Substitutions in an antibody Fv against a bacterial toxin-antitoxin repressor

The target is the cytotoxic translational repressor of a bacterial toxin-antitoxin stability system: MTREFVILPEFEKSWNKMGLTAENLRELEIYLCLHPENGDVVPGTGGLRKLRWSAQGKGKRGGARVIYVDFAYYEKIYLLGVYPKSVKINLSETEKAEIKRLIKILEQELKNK

The starting antibody Fv: VH: QVQLQESGPGLVKPSETLSLTCTVSGFLAGIATIHWVRQAPGKGLEWLGVIRPLFPVGYNTPFTSRLTISVDTSKNQFSLKLSSVTAADTAVYYCAREDYSGLVHWGQGTLVTVSS VL: EIVLTQSPDFQSVTPKEKVTITCRASQSVGNYLHWYQQKPDQSPKLLIKHISSLMSGIPSRFSGSGSGTDFTLTINSLEAEDAATYYCQQDFSDLSTFGQGTKLEIK

Co-folded model of the target and the binder:
Amino acid sequence: MTREFVILPEFEKSWNKMGLTAENLRELEIYLCLHPENGDVVPGTGGLRKLRWSAQGKGKRGGARVIYVDFAYYEKIYLLGVYPKSVKINLSETEKAEIKRLIKILEQELKNK
Amino acid sequence: QVQLQESGPGLVKPSETLSLTCTVSGFLAGIATIHWVRQAPGKGLEWLGVIRPLFPVGYNTPFTSRLTISVDTSKNQFSLKLSSVTAADTAVYYCAREDYSGLVHWGQGTLVTVSS
Amino acid sequence: EIVLTQSPDFQSVTPKEKVTITCRASQSVGNYLHWYQQKPDQSPKLLIKHISSLMSGIPSRFSGSGSGTDFTLTINSLEAEDAATYYCQQDFSDLSTFGQGTKLEIK
Repeated sequence: MTREFVILPEFEKSWNKMGLTAENLRELEIYLCLHPENGDVVPGTGGLRKLRWSAQGKGKRGGARVIYVDFAYYEKIYLLGVYPKSVKINLSETEKAEIKRLIKILEQELKNK
Repeated sequence: QVQLQESGPGLVKPSETLSLTCTVSGFLAGIATIHWVRQAPGKGLEWLGVIRPLFPVGYNTPFTSRLTISVDTSKNQFSLKLSSVTAADTAVYYCAREDYSGLVHWGQGTLVTVSS
Repeated sequence: EIVLTQSPDFQSVTPKEKVTITCRASQSVGNYLHWYQQKPDQSPKLLIKHISSLMSGIPSRFSGSGSGTDFTLTINSLEAEDAATYYCQQDFSDLSTFGQGTKLEIK
């Protein structure tokens, strides 16, 4: 199973601030290529997934929550955000609706290509 | 090409609400990180806040009770509202896009004057 | 809040001379320190990100250095077009801040 990854600048910035490396990112990409459905779908968002993930060799400090969308038909994964496991993300119904609209827009752009 | 364009009323009366929009092109608003920055005449840059995907909106501390920043992904627009304005809120208001780190793309700014 | 203090506030300089502007942070900002140039009646322009990385199209006479809390913007051979106000910015914190600015004028 293959995927092309679209990594948002905000994801990369957060990744680096958490002390995670380019090798750690490659580990995450390999994991998601093998297990694209392992993140839990956030209800009301049209496909946003939250994944609990740990970087190799980082122990407890390597724990992260990865926020992504998998467009399986187009073989693309969007890495949208990442947070330390201690950070709680609660999306309002308004925020979920905005994400749902975003995901529809992204899918439509993929269809038109 | 990435473009940002601020628009707003130009003149706002004291105690009213200042409302601005930032219309963007060349990228999707819903996956972008946008900052708002203002500059009073003859003064320095003052950071107001940031809207990022999947994070709560961040506001500069003095503005937490008066400032609202939002996005409309279907219109590719960001909005800023500042309530209960005074003459001290007279400034050029900018929206700017963060790409990885640093504010890479800036709008041209829009002057808002608060006056009776 | 992380306070950035620039020095000097103003400097009148002769073309071709070396100019140094400093930025001191009230606490460590890692490498999340950026420099902007703003010419009169223009939007700010990002010159240098991450302490020392010049943005595309920025002349090589501009350079940045520093670490932790002490940072420097250097213009090695000032040109007349470099007359502007310069700002440092940190985005290490979720609450970003700017320095108060340094205005350079040409003699």

The site has a hydrophobic side and a charged side. Heavy CDR-H1 and CDR-H2 cover a nonpolar patch that includes target Leu8, Ile67, Leu80, Ile99, Leu102 and Ile105, while loops from both chains meet the target helix carrying Glu10, Lys13 and Lys17. Antibody residues are labelled heavy or light and numbered sequentially along each chain.

Structures and outcomes alike are computed: each verdict comes from scoring a predicted interface, with no assay behind it. Every variant is built on and compared with the incumbent, the best design so far.

1. Heavy Y100F with light F92N is predicted to bind more weakly than the starting design, which remains the incumbent. Heavy Tyr100 in CDR-H3 rests against target Glu12, and light Phe92 in CDR-L3 has a backbone hydrogen bond to target Lys17. The variant cannot be placed reliably on the target, so its contacts offer no explanation.

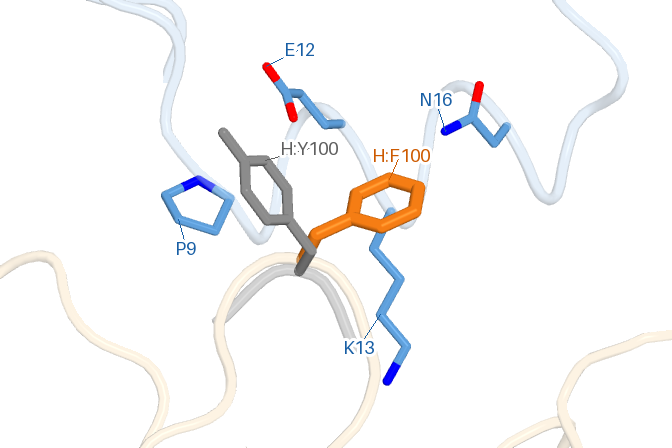
Heavy Y100F, with the old side chain in gray, the new one in orange, and target Pro9, Glu12, Lys13 and Asn16 in blue. These views use one predicted model apiece and draw its polar contacts as dashes; the text goes by what most predictions agree on, which may be fewer bonds.

2. Light G30R is predicted to bind far more tightly and becomes the incumbent. The glycine in CDR-L1 has no stable contact, whereas arginine reaches target Asn16 and hydrogen-bonds to it. Light Tyr32 also gains a bond to that asparagine, although heavy Leu54 loses its backbone bond to target Tyr83. A long hydrogen-bond donor seems to bring an underused polar group into the interface.

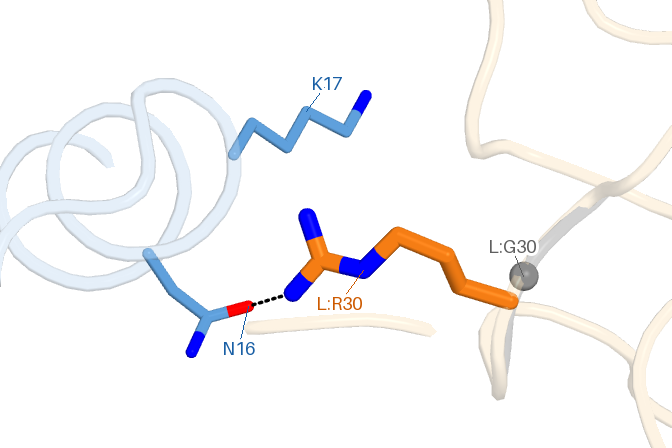
Light G30R beside target Asn16 and Lys17.

3. Light F92Y is computed to be strongly unfavorable and is dropped. The backbone bond to target Lys17 survives, but light Arg30 loses its bond to target Asn16, and light Tyr32 comes off target Lys13. The cost may lie in this disturbance of CDR-L1, though how an added hydroxyl would cause it is unclear.

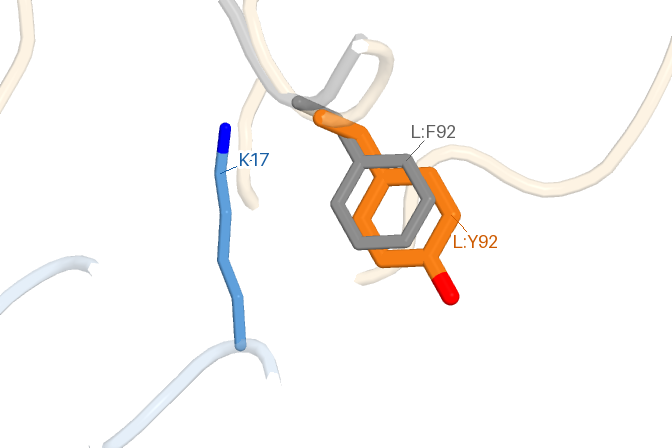
Light F92Y with target Lys17.

4. Heavy F55R with heavy V104D is superior by the score, and both are carried forward. In CDR-H2, the phenylalanine simply leans on target Tyr83. Arginine keeps that contact and adds a salt bridge to target Glu10 and hydrogen bonds to target Ser14 and the Val82 backbone, while heavy Thr33 gives up its bond to the glutamate. Heavy position 104 in CDR-H3 has no lasting contact before or after, so the arginine is the likelier contributor, but the two are not separated.

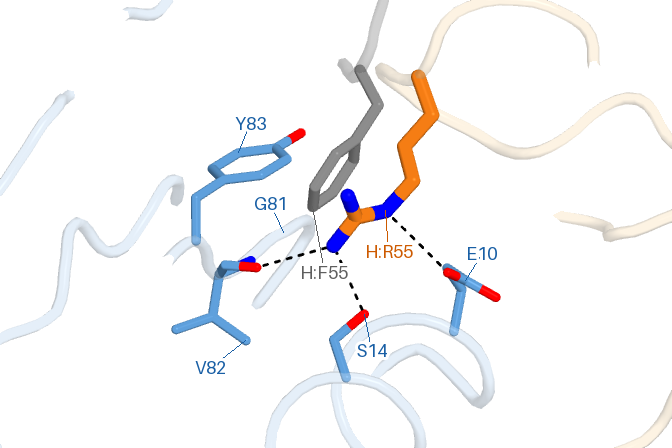
Heavy F55R among target Glu10, Ser14, Val82 and Tyr83.

5. Light Y32W is predicted to be harmless but no improvement, so the tyrosine stays. In CDR-L1 it lies against target Lys13 and Lys17 and hydrogen-bonds to Asn16. Tryptophan packs against all of these without the bond, and its broader ring may make up the difference.

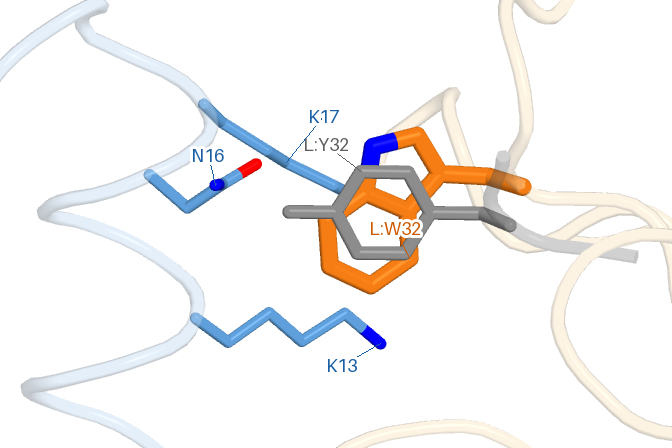
Light Y32W against target Lys13, Asn16 and Lys17.

6. Heavy L28K with heavy E98L is predicted to be very harmful, and neither is kept. In the incumbent, heavy Leu28 in CDR-H1 sits against target Ile105 and Glu109, and heavy Glu98 in CDR-H3 forms a salt bridge with target Lys13. The variant has no trustworthy binding geometry. Placing a charge by a nonpolar surface and deleting a salt bridge are both plausible causes.

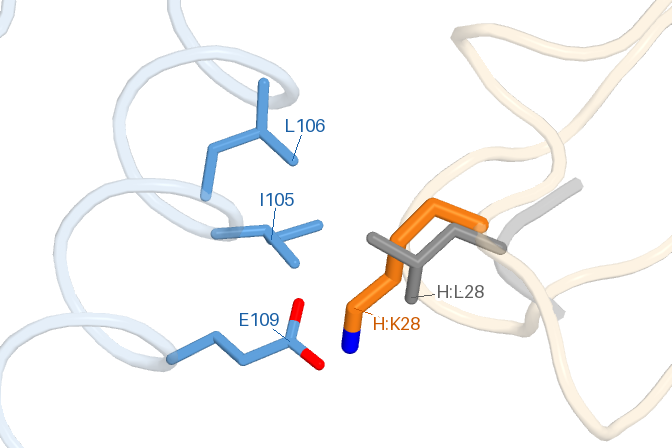
Heavy L28K near target Ile105, Leu106 and Glu109.

7. Heavy P53L with heavy D99Y is computed to be favorable and gives the new incumbent. The CDR-H2 proline touches target Leu8, while leucine reaches Leu80 and Leu102 in the target's hydrophobic patch. In CDR-H3, the aspartate only grazes target Pro9, whereas tyrosine packs against it. Both substitutions add nonpolar contact, and either could account for the gain.

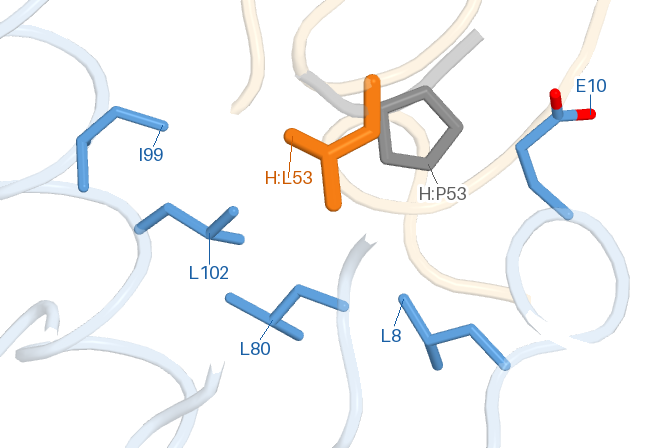
Heavy P53L with target Leu8, Leu80, Ile99 and Leu102.

8. Heavy R52L is predicted to bind much more weakly and is rejected. This CDR-H2 arginine lies along target Glu10 and forms a salt bridge with it, despite the nearby positive charge of target Lys13. Leucine preserves only the packing, and neighboring heavy Leu53 shifts from target Leu80 toward Glu98 and Ile99. The ion pair appears to be worth much more than relief from the repulsion.

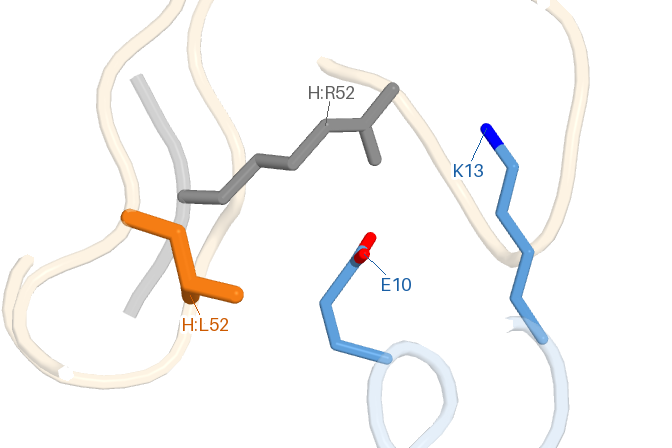
Heavy R52L beside target Glu10 and Lys13.

9. Heavy Y99L with light F92Q is inferior by the score, so the incumbent stands. Leucine still covers target Pro9, and glutamine retains the backbone bond to target Lys17 but lacks the ring's packing against it. The bond from light Arg30 to target Asn16 also goes. These losses suggest a cost on the light chain, without isolating it.

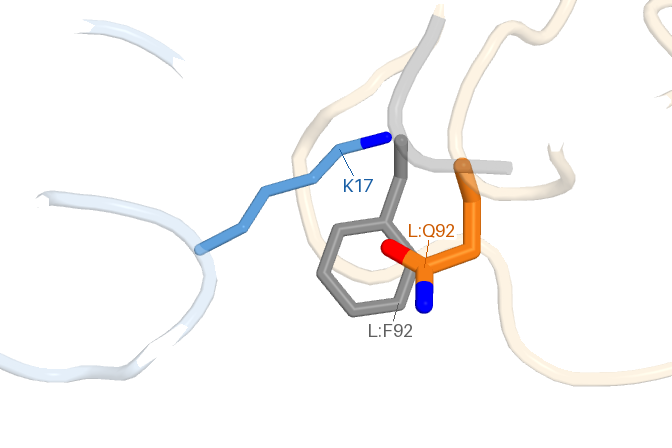
Light F92Q next to target Lys17.

10. Heavy L53Q with light R30K is computed to be highly unfavorable and is discarded. Glutamine merely brushes target Leu8 and Leu80, where leucine sits firmly against target Leu80 and Leu102. Lysine finds no steady partner, and light positions 30 and 32 both lose their bonds to target Asn16. An amide probably suits the hydrophobic patch poorly, and lysine lacks arginine's reach and branched donor group; their shares of the loss are unknown.

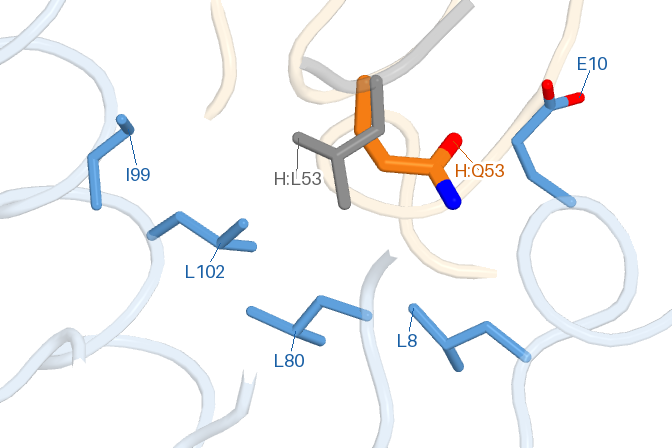
Heavy L53Q among target Leu8, Leu80, Ile99 and Leu102.

11. Light Y32F leaves predicted binding about the same, and the incumbent is retained. Phenylalanine still lies against target Lys13 and Lys17 but cannot hydrogen-bond to Asn16. Taken with the tryptophan variant, this suggests that the aromatic face matters more here than the hydroxyl.

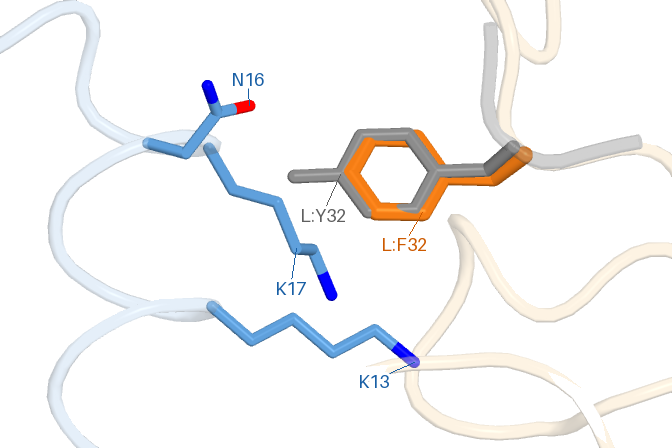
Light Y32F with target Lys13, Asn16 and Lys17.

12. Heavy Y99N is about level with the incumbent by the score and is not adopted. Asparagine makes only glancing contact with target Pro9, so the tyrosine's packing there seems dispensable. This points indirectly to heavy Leu53 as the more useful half of variant 7, although removing the aspartate's charge may also have helped.

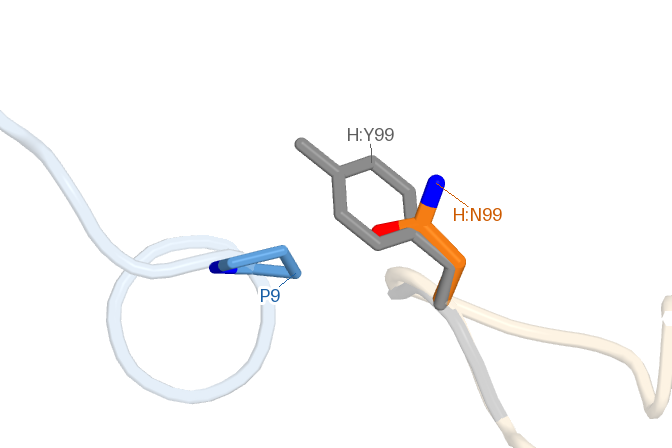
Heavy Y99N beside target Pro9.

13. Heavy R52N with heavy Y100P is predicted to be harmful and is set aside. Asparagine touches target Glu10 without a salt bridge. Proline gives up the tyrosine's packing against target Glu12 and Lys13 and scarcely reaches Pro9. Heavy Arg55 also loses its bond to target Ser14. Either substitution could be responsible.

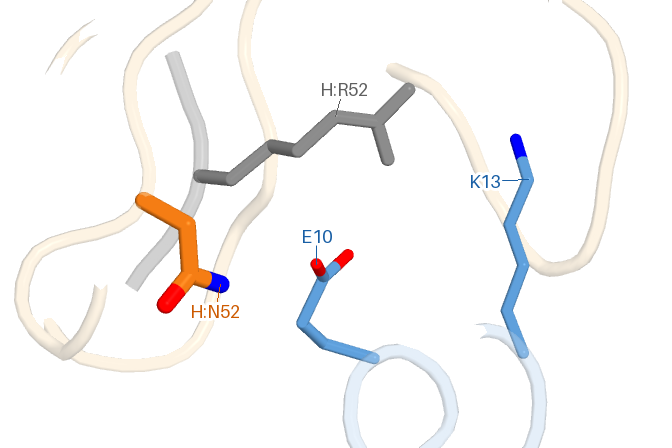
Heavy R52N near target Glu10 and Lys13.

14. Light Y32W with light F92Y is computed to be neutral, leaving the incumbent in place. Tryptophan again trades the bond to target Asn16 for packing, and tyrosine keeps the backbone bond to target Lys17 while losing its packing there. Light F92Y alone is very costly in variant 3, so its effect seems to depend on context. The tryptophan may compensate, but the heavy chain has also changed since then.

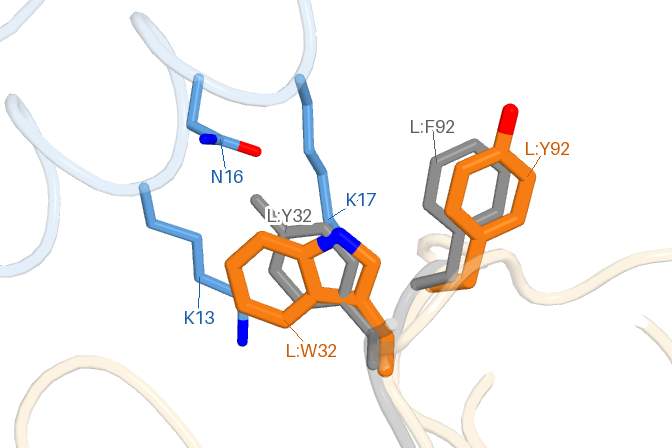
Light Y32W and light F92Y with target Lys13, Asn16 and Lys17.

15. Heavy R52H with light D94N is predicted to bind more weakly and is not carried forward. Histidine stays against target Glu10 without the salt bridge. In CDR-L3, the aspartate's salt bridge to target Lys17 dwindles to a faint contact with asparagine. Each substitution removes an ion pair, which probably explains the decline without showing which pair matters more.

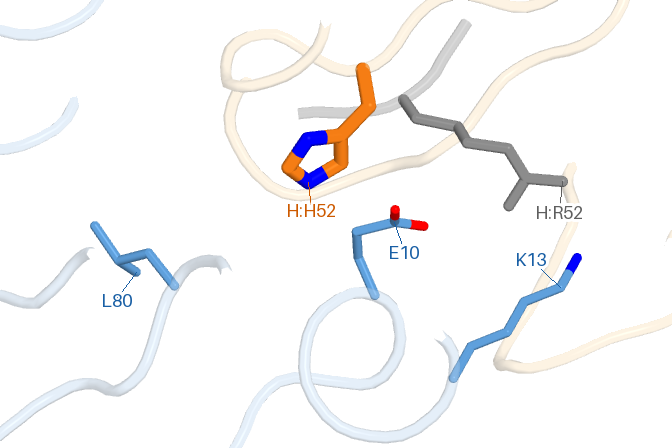
Heavy R52H with target Glu10, Lys13 and Leu80.

16. Heavy G30A with light D91E is inferior by the score, and the incumbent holds. In CDR-H1, alanine skims target Leu102, as glycine does, and also Ile105, while heavy framework Thr73 loses its contact with that isoleucine. In CDR-L3, glutamate keeps the salt bridge to target Lys13, but the backbone bond moves from that lysine to target Lys17. These small rearrangements do not clearly explain the result.

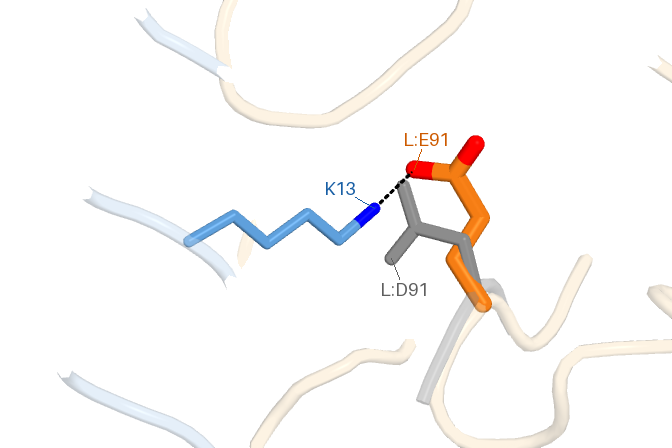
Light D91E beside target Lys13.

17. Heavy R52L with light F92T is predicted to bind far more weakly and is rejected. Leucine again touches target Glu10 without pairing with its charge, and here heavy Arg55 loses its salt bridge too. Heavy Leu53 leaves target Leu80 and Leu102, while threonine retains only the backbone bond to target Lys17. Variant 8 shows that heavy R52L suffices for a large loss, so the threonine's part is uncertain.

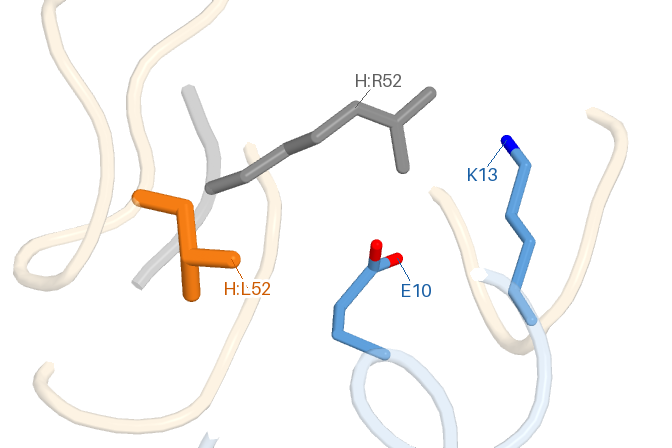
Heavy R52L with target Glu10 and Lys13.

The best design overall is variant 7, which carries light G30R and heavy P53L, F55R, D99Y and V104D and is predicted to bind far more tightly than the start, with a confidently modelled interface.

Its sequence is: VH: QVQLQESGPGLVKPSETLSLTCTVSGFLAGIATIHWVRQAPGKGLEWLGVIRLLRPVGYNTPFTSRLTISVDTSKNQFSLKLSSVTAADTAVYYCAREYYSGLDHWGQGTLVTVSS VL: EIVLTQSPDFQSVTPKEKVTITCRASQSVRNYLHWYQQKPDQSPKLLIKHISSLMSGIPSRFSGSGSGTDFTLTINSLEAEDAATYYCQQDFSDLSTFGQGTKLEIK

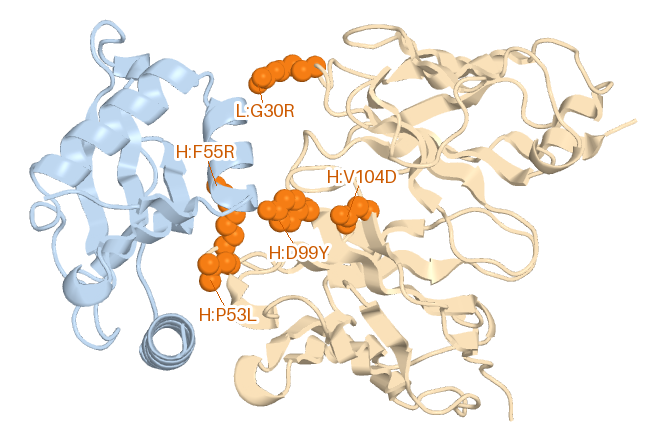
The whole final complex, with the target in pale blue, the antibody in pale orange, and side chains that differ from the start as orange spheres.

Against this target, the predictions favor a binder that matches the charged helix while covering the adjoining hydrophobic patch. Target Glu10 is best met by arginines at heavy 52 and 55, and target Asn16 by arginine at light 30. The evidence is most direct for heavy 52 and light 30, each changed on its own. Target Lys13 and Lys17 pair with the acidic heavy Glu98, light Asp91 and light Asp94, and lie against the rings of heavy Tyr100, light Tyr32 and light Phe92. On the patch, the favored design presents aliphatic side chains: heavy Leu28, Ile31, Leu53 and Leu54.

There is latitude at light 32, where tyrosine, phenylalanine and tryptophan fare alike, and at heavy 99, where asparagine does as well as tyrosine. The predictions argue most consistently against replacing heavy Arg52. On the evidence of paired substitutions, they also disfavor polar side chains on the hydrophobic patch, loss of the acids facing the target lysines, lysine at light 30 and changes to heavy Tyr100. Light 92 is safest as phenylalanine, since no variant that alters it is predicted to bind more tightly.